The target is bS20, a protein of the bacterial small ribosomal subunit that binds ribosomal RNA. It is small, largely helical and rich in lysine and arginine.

Target sequence: MDRHAQQFKRERQDKKRRERNIAAMSKLRSAVKNVLASSKQDEAEKLYKDAVSIIDKAAGKGLIKKNTAARRKSRITRHLNSLA

The binder is a nanobody, numbered here sequentially along the chain rather than by an antibody scheme.

Starting binder sequence: QVQLVESGGGSVQAGGSLRLSCAASGSTSILRIMGWFRQAPGKEREGVAALLTGSGVTYYANSVKGRFTVSLDNAKNTVYLQMNSLKPEDTALYYCAARSRVVLDPFDEGNYQYWGQGTQVTVSA

The predicted pose of the binder on its target:
């Protein structure tokens, strides 16, 4: 059994996972930011549905805690409702 | 004050289609979300489809995705539910519902302010 090969495989997989998580977090932050920056109801509604989907997927993967996901969704929902 | 009136219910064979209408009247400009719920005999009322009125963005329950389409005619203040490939389990009393604020869960019936009286859909095997 090649212990060095197993260690290198684990390290490479860990790096790939970290890079995916960083990209996913960046995507999530941008989605939330775009909703909060929107000022027109029709535009905001489209961005909102996209943002909720991204947040829910991140929570389902364990990238963010359920409580964090709930807070993010509450914030963008309040913003959308303020545009009335 | 908003009033919702459903129509278009009826009896159809499995595999058939029906189109439900929900005419909204009164202060309809305040509405931000409209949806369809249904209640089968002996079951709890469940969400079917909903849309956001500013953009027409839609939501569907998994049990109806690909078969049902919700749409809005702003000129007529009427939301539609096109139901295709109907199954006996779609048999239910269908309700139109609406709310003046977007809610996180469009299928939580407790969040809706305005309700119609319902229209019966019966699907025969």
């Amino acid at each position: 059994m090649d212990r060095h090969a197993q260690q290198f495989k684990r390290e490479r997989q860990d790096k790939k996972r970290r890079e995916r998580n960083i990209a996913a977090m960046s995507k999530l932050r941008s989605a939330v930011k775009n909703v909060l920056a929107s000022s027109k109801q029709d535009e905001a509604e489209k961005l909102y549905k996209d943002a909720v989907s991204i947040i829910d997927k991140a929570a389902g993967k364990g990238l963010i805690k359920k409580n964090t996901a709930a807070r993010r969704k509450s914030r963008i929902t309040r913003h959308l409702n303020s545009l009335a | 004050q908003v009033q919702l009136v459903e129509s278009g219910g009826g009896s159809v064979q499995a595999g058939g289609s029906l189109r439900l209408s929900c005419a909204a009247s009164g202060s309809t400009s305040i509405l931000r979300i409209m949806g369809w719920f249904r209640q089968a005999p002996g079951k709890e009322r469940e969400g079917v489809a909903a849309l956001l009125t500013g953009s027409g963005v839609t939501y569907y329950a998994n049990s109806v995705k690909g078969r049902f389409t919700v749409s809005l005619d702003n000129a007529k203040n009427t939301v539609y539910l096109q139901m295709n490939s109907l199954k006996p389990e779609d048999t239910a009393l269908y309700y139109c519902a609406a709310r003046s604020r977007v809610v996180l869960d469009p299928f939580d019936e407790g969040n809706y302010q305005y309700w119609g009286q319902g229209t019966q859909v019966t699907v025969s095997a």

The structures and binding effects described here are all computed, not measured, and experiments could show something different.

The site lies on the target's helices. One stretch carries D42, E45, K46, Y48 and K49, so acidic and basic side chains sit close together. Another brings K73, L80 and N81. In the starting model, the binder's CDR2 lay along the first stretch: L52 rested on E45, S55 touched D42, E45 and K46, and V57 and Y59 covered K49. The backbones of G54 and S55 hydrogen-bonded to E45, as did the S55 side chain, and the T58 backbone bonded to K49. CDR3 reached the rest, with V102 against Y48 and L80, L104 on K73, and R101 on N81.

In each round, changes were made to the best design so far, called the reference.

## Round 1: G54K

This change put a long, positively charged side chain in the middle of CDR2. G54 had no side chain to offer and met the target only through its backbone hydrogen bond to E45.

Taken on its own, G54K appeared in the predictions to favor binding, and it became the reference. K54 kept the backbone bond and lay against Q41 and E45, while the binder's R32, in CDR1, gained a salt bridge with E45. The likely reason is charge: a basic side chain suits an acidic patch.

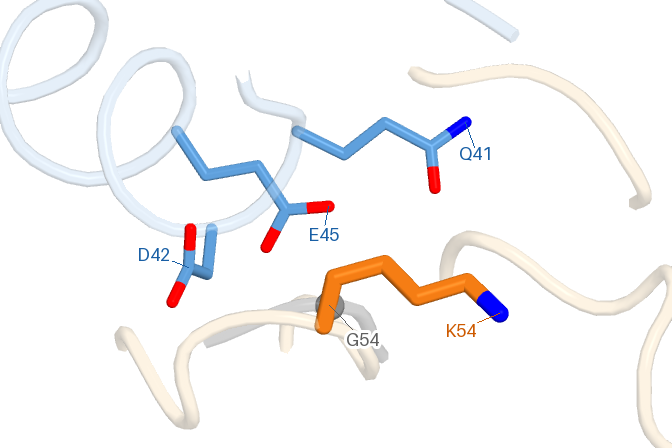
G54K beside the target's Q41, D42 and E45, with the old side chain in gray, the new one in orange and the target's residues in blue. These views use one predicted model apiece and draw its polar contacts as dashes; the text goes by what most predictions agree on, which may be fewer bonds.

## Round 2: K54H and S55Y

Two neighbors in CDR2 changed together. K54 covered Q41 and E45. S55 sat against D42, E45 and K46 and hydrogen-bonded to E45 through both its side chain and its backbone.

The modelled interaction between the target and the K54H, S55Y variant suffered badly, so the reference stayed as it was. Both new residues still touched the acidic patch and kept their backbone bonds to E45, but the side-chain bond from position 55 was gone, along with R32's salt bridge. Losing those polar links to E45 probably hurt, though the pair cannot be split into separate effects.

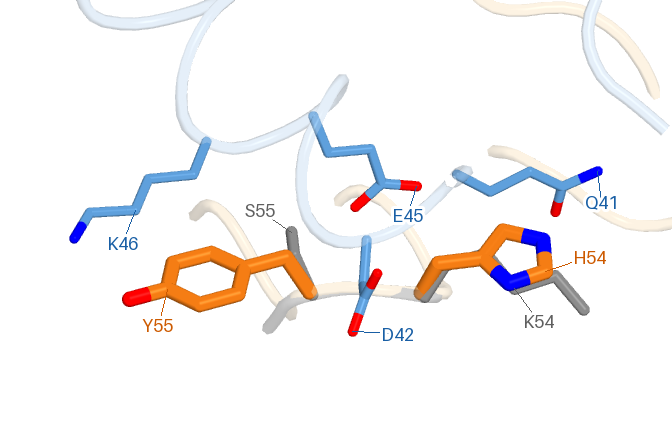
K54H and S55Y beside the target's Q41, D42, E45 and K46.

## Round 3: L52V and L104Y

One change trimmed a greasy side chain in CDR2, and the other put an aromatic ring in CDR3. The binder's L52 rested on E45, and L104 covered the target's V52 and K73.

L52V with L104Y, applied to this binder, was predicted to yield a far looser binder, and the reference was kept. The model reached no placement it could trust, so there are no new contacts to read. Valine's smaller size may have weakened the CDR2 contact, but this round could not separate that from the change in CDR3.

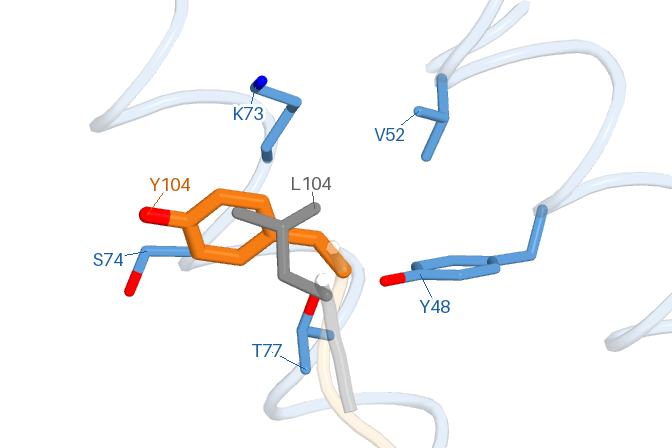
L104Y in CDR3, near the target's Y48, V52, K73, S74 and T77.

## Round 4: S55R

Here the small S55, with its contacts to D42, E45 and K46 and its hydrogen bonds to E45, gave way to a long, charged arginine.

Taken on its own, S55R appeared in the predictions to disfavor binding strongly, and it was not carried forward. Again no reliable placement emerged. Arginine's charge should have suited D42 and E45, so its bulk is the likelier problem.

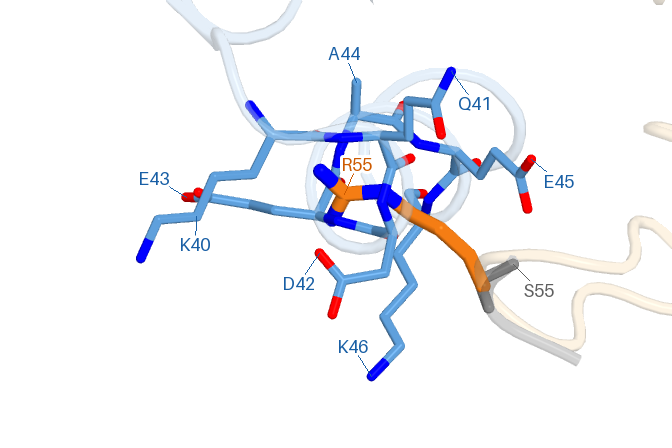
S55R laid onto the earlier design's pose, near the target's K40, Q41, D42, E43, A44, E45 and K46.

## Round 5: L104Y

The CDR3 change from round 3 was now tried alone. L104 still lay against the target's V52 and K73.

The modelled interaction between the target and the L104Y variant suffered, though less severely than when L52V came with it. The reference did not change. Y104 stayed on K73 and its backbone gained a hydrogen bond to Y48, but contact with V52 was lost. Tyrosine's polar hydroxyl may suit that greasy neighbor less well than leucine did. The gap between the two rounds also suggests that L52V carried a cost of its own.

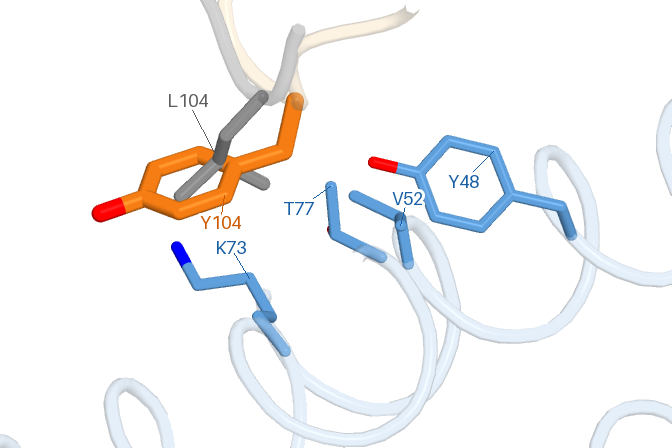
L104Y beside the target's Y48, V52, K73 and T77.

## Round 6: K54S and V57S

Both changes put a small, polar serine into CDR2. K54 covered Q41 and E45, with its backbone bonded to E45, and V57 lay against K46 and K49.

K54S with V57S, applied to this binder, was predicted to yield a far looser binder, so the reference stood. The model gave no dependable placement. Serine offers less surface than either residue it replaced, which may be why, but the two losses could not be told apart here.

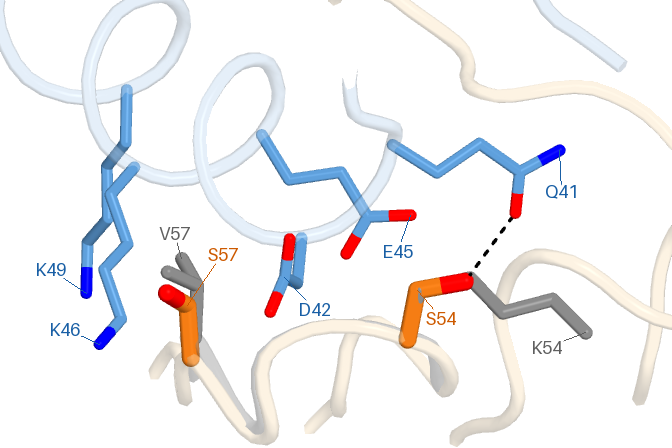
K54S and V57S near the target's Q41, D42, E45, K46 and K49.

## Round 7: K54S

This round tested the first of those serines alone, again replacing K54 and its contacts with Q41 and E45.

Taken on its own, K54S appeared in the predictions to disfavor binding, by less than the pair had, and the reference was retained. S54 touched only Q41, and the backbone bond to E45 was gone. Losing lysine's positive charge beside E45 is a plausible cause. The larger drop for the pair hints that V57 mattered too.

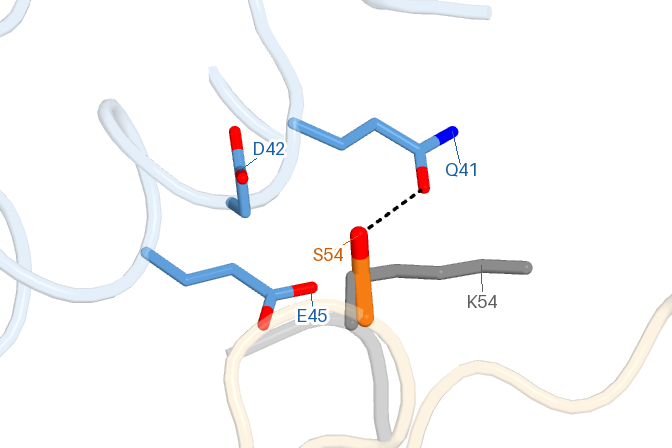
K54S beside the target's Q41, D42 and E45.

## Round 8: V102Y

This change replaced a small, greasy CDR3 side chain with a large aromatic one bearing a hydroxyl. V102 had rested on Y48 and L80, with its backbone hydrogen-bonded to N81.

The modelled interaction between the target and the V102Y variant benefited, and this design became the new reference. The Y102 side chain hydrogen-bonded to E45 and lay against E45, L80 and N81, while the backbone bond to N81 held. R32 lost its salt bridge with E45. Tyrosine probably suited the spot because it pairs a broad ring with a polar group.

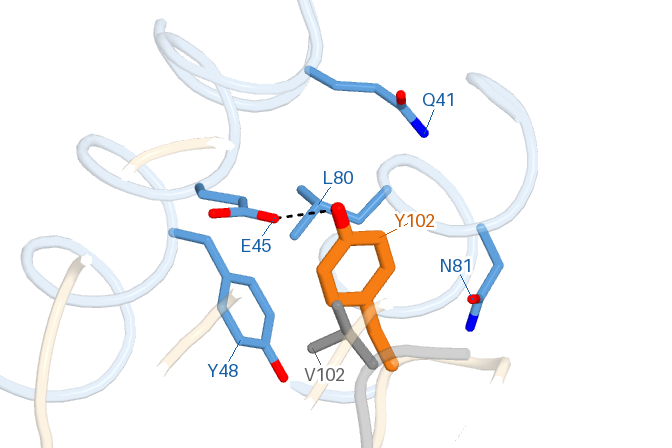
V102Y beside the target's Q41, E45, Y48, L80 and N81.

## Round 9: K54G

This returned position 54 to its original glycine, now with Y102 in place. K54 had been touching Q41, D42 and E45, with its backbone bonded to E45.

K54G, applied to this binder, was predicted to yield a binder about equivalent to the reference, which was kept. G54 held the backbone bond, and Y102 gained a hydrogen bond to Q41. With Y102 already engaging E45, the lysine side chain may have had less left to add.

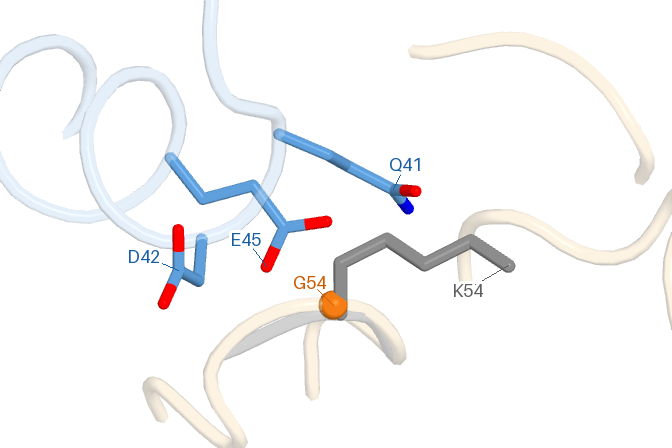
K54G beside the target's Q41, D42 and E45.

## Round 10: Y102F

Phenylalanine differs from tyrosine only in lacking the hydroxyl. Y102 hydrogen-bonded to E45 through its side chain, lay against E45, L80 and N81, and bonded to N81 through its backbone.

Taken on its own, Y102F appeared in the predictions to disfavor binding strongly, and the reference was unchanged. F102 still covered L80 and N81 and kept its backbone bond, but it no longer touched E45, and K54's backbone lost its bond there as well. The missing hydroxyl is the natural suspect.

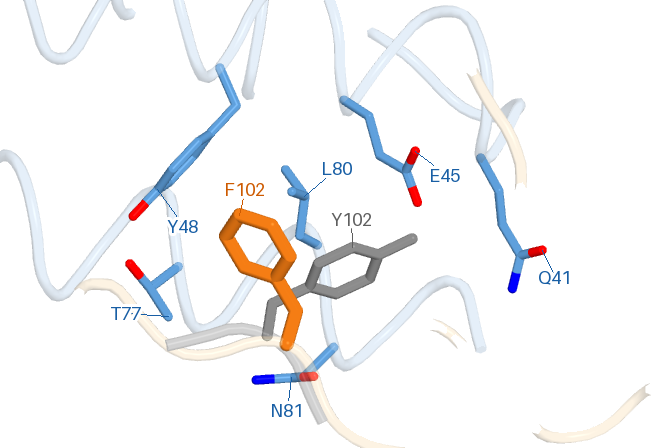
Y102F beside the target's Q41, E45, Y48, T77, L80 and N81.

## Round 11: S55T

Threonine keeps serine's hydroxyl and adds a single methyl group. S55 still touched D42, E45 and K46 and made its two kinds of hydrogen bond to E45.

The modelled interaction between the target and the S55T variant suffered badly, so the change was dropped. No trustworthy placement came out of the model. Since the hydroxyl was still present, the added bulk is the likelier cause, which suggests a tight fit.

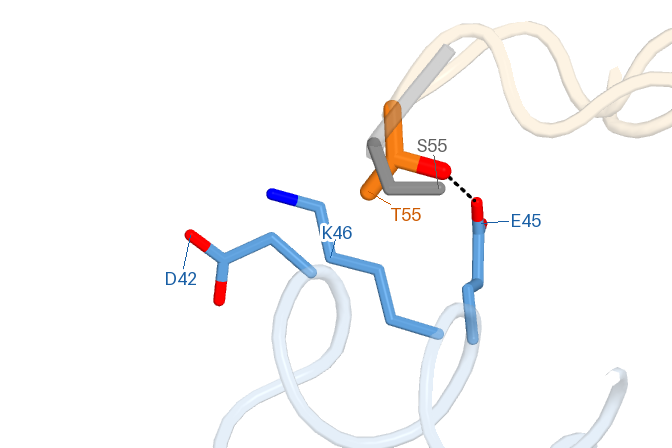
S55T near the target's D42, E45 and K46.

## Round 12: K54F and S55F

Two aromatic rings went in side by side. K54 covered Q41, D42 and E45, and S55 held its usual contacts and hydrogen bonds.

K54F with S55F, applied to this binder, was predicted to yield a far looser binder, and the reference remained. F54 touched Q41 and D42, F55 touched D42 and K46, and both backbones still bonded to E45. Y102 even gained a hydrogen bond to Q41. However, the side-chain bond from position 55 was lost, and greasy rings are probably a poor match for so polar a patch. The two changes were not separated.

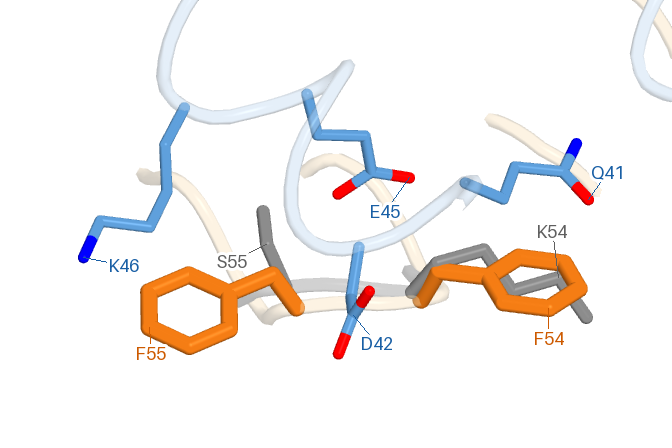
K54F and S55F beside the target's Q41, D42, E45 and K46.

## Round 13: R32Y

This change swapped a charged CDR1 side chain for an aromatic one. In the current reference, R32 only grazed Q41 and E45.

Taken on its own, R32Y appeared in the predictions to disfavor binding, and it was not adopted. Y32 lay against A84, in a loop of the target, while R101 lost its contact with N81. Removing a positive charge from near E45 may explain the drop, though the original contacts were slim.

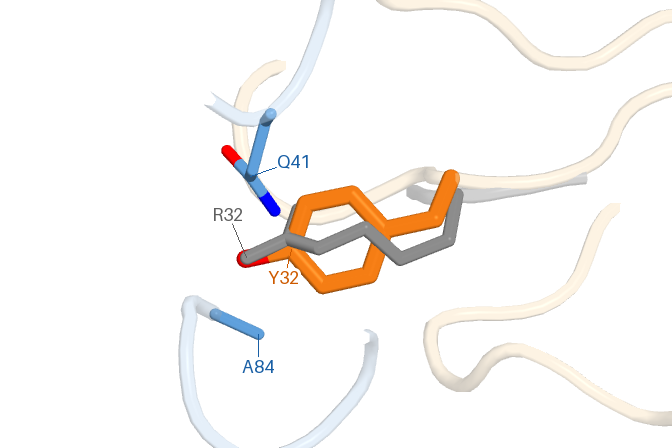
R32Y beside the target's Q41 and A84.

## Round 14: R101S

In CDR3, a long basic side chain became a short polar one. R101 rested on N81 and touched nothing else on the target.

The modelled interaction between the target and the R101S variant was essentially unaffected, so the reference stayed. S101 just brushed N81. Because N81 is uncharged, arginine's charge probably gained little there.

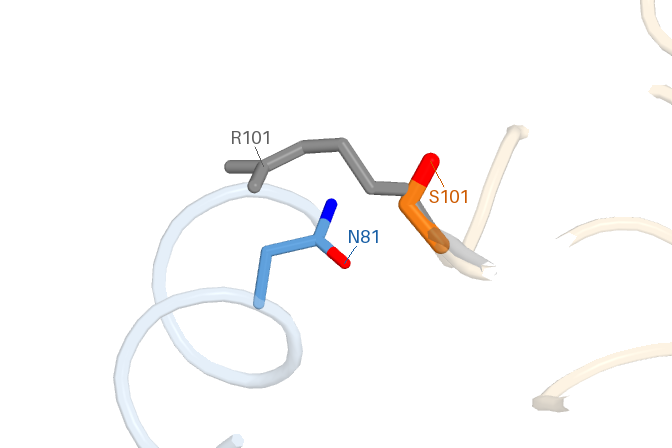
R101S beside the target's N81.

## Round 15: Y102M

Methionine is flexible and greasy, with neither a ring nor a hydroxyl. Y102 still hydrogen-bonded to E45 and covered E45, L80 and N81.

Y102M, applied to this binder, was predicted to yield a far looser binder, and the reference held. M102 lay against Y48 and L80 and kept the backbone bond to N81. R32 regained its salt bridge with E45, but that evidently did not make up for the loss. As with phenylalanine, the missing hydroxyl is a likely cause.

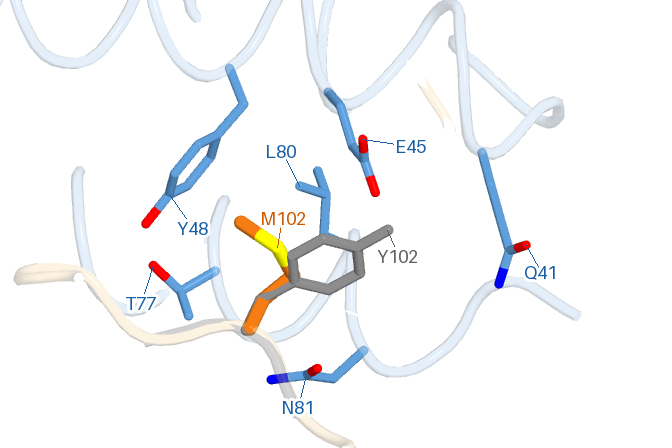
Y102M beside the target's Q41, E45, Y48, T77, L80 and N81.

## Round 16: T58Q and L104W

One change lengthened a polar CDR2 side chain, and the other put the largest aromatic residue into CDR3. T58 met the target only through its backbone bond to K49, while L104 lay on K73.

Together, T58Q and L104W appeared in the predictions to favor binding, and the pair became the reference. Q58 kept the same backbone bond. W104 covered the target's V52, K73 and S74, and the backbones of W104 and V103 both bonded to Y48. V57 lost its contact with K46. Tryptophan's broad surface probably helped, but the glutamine's share is unknown.

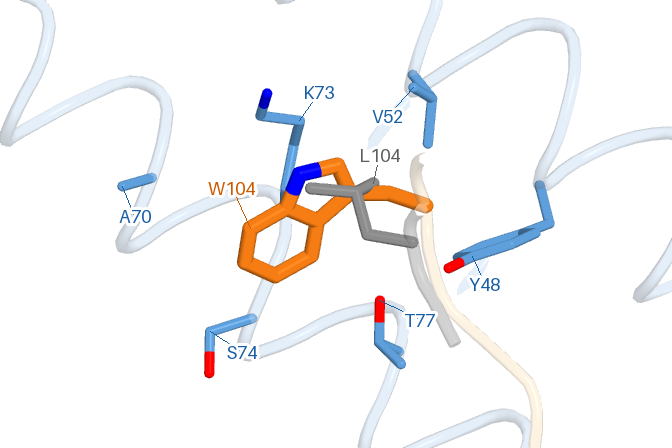
L104W beside the target's Y48, V52, A70, K73, S74 and T77.

## Round 17: Y102H

Histidine keeps a polar ring but is smaller than tyrosine. Y102 still bonded to E45 and covered E45, L80 and N81.

The modelled interaction between the target and the Y102H variant suffered badly, and the reference was left alone. H102 kept the side-chain bond to E45 and the backbone bond to N81 but no longer lay against N81. R32 gained a hydrogen bond to the backbone of L80. The E45 bond was therefore not enough by itself, and the smaller ring may be at fault.

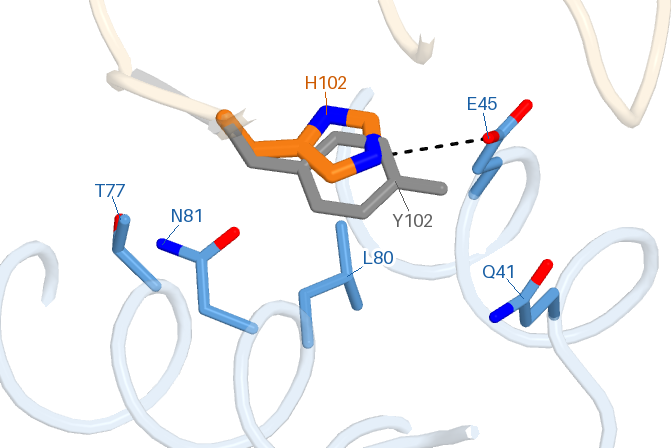
Y102H beside the target's Q41, E45, T77, L80 and N81.

## Round 18: S55T

The threonine of round 11 was tried again, now alongside Q58 and W104. S55 had the same contacts with D42, E45 and K46 and the same bonds to E45.

S55T, applied to this binder, was again predicted to yield a far looser binder, so the reference from round 16 stood. T55 touched only E45, without either hydrogen bond, and V103 lost its backbone bond to Y48. The extra methyl group probably crowded a close fit.

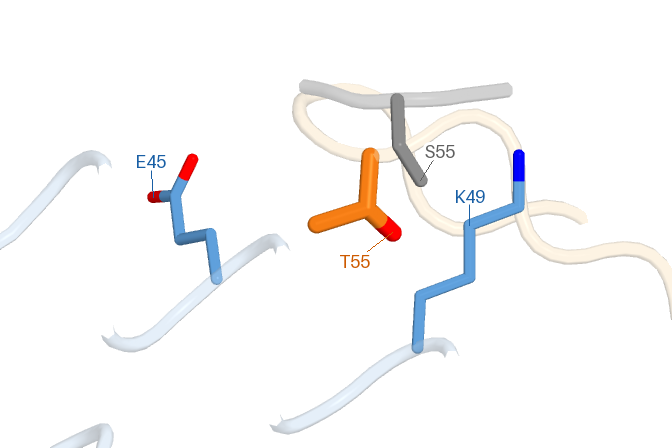
S55T beside the target's E45 and K49, with the old binder laid onto the new pose.

## The design that came through

The overall best was the round 16 design, which carries G54K, V102Y, T58Q and L104W. It was predicted to bind far better than the starting binder, with a confidently modelled interface.

Final binder sequence: QVQLVESGGGSVQAGGSLRLSCAASGSTSILRIMGWFRQAPGKEREGVAALLTKSGVQYYANSVKGRFTVSLDNAKNTVYLQMNSLKPEDTALYYCAARSRYVWDPFDEGNYQYWGQGTQVTVSA

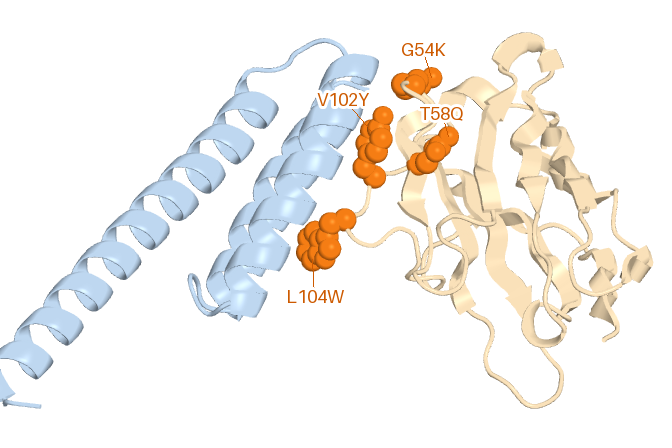
The whole final complex, with the target in pale blue, the binder in pale orange and the side chains that differ from the start as orange spheres.

## What this target wants from a binder

The predictions favor a binder built around E45. Position 55 should stay serine: every replacement tried there was larger, and every one came with a large predicted loss, although two of them arrived with a change at 54. Position 102 wants tyrosine. Valine was weaker, and phenylalanine, methionine and histidine all fell far behind, which points to a need for both the hydroxyl and the full-sized ring.

Position 104 favors a broad, greasy surface over the target's V52 and K73. Tryptophan is the best candidate, though it was tested only with T58Q, and tyrosine did worse than leucine in an earlier reference. Position 54 is more forgiving. Lysine helped at first and serine was worse, but glycine matched lysine once Y102 was present.

Arginine is worth keeping at 32, while 101 tolerates change. L52 and V57 are best left alone, though the evidence is indirect because each was altered only alongside another residue. Above all, the predictions warn against bulk at position 55 and against giving up the polar contacts with E45.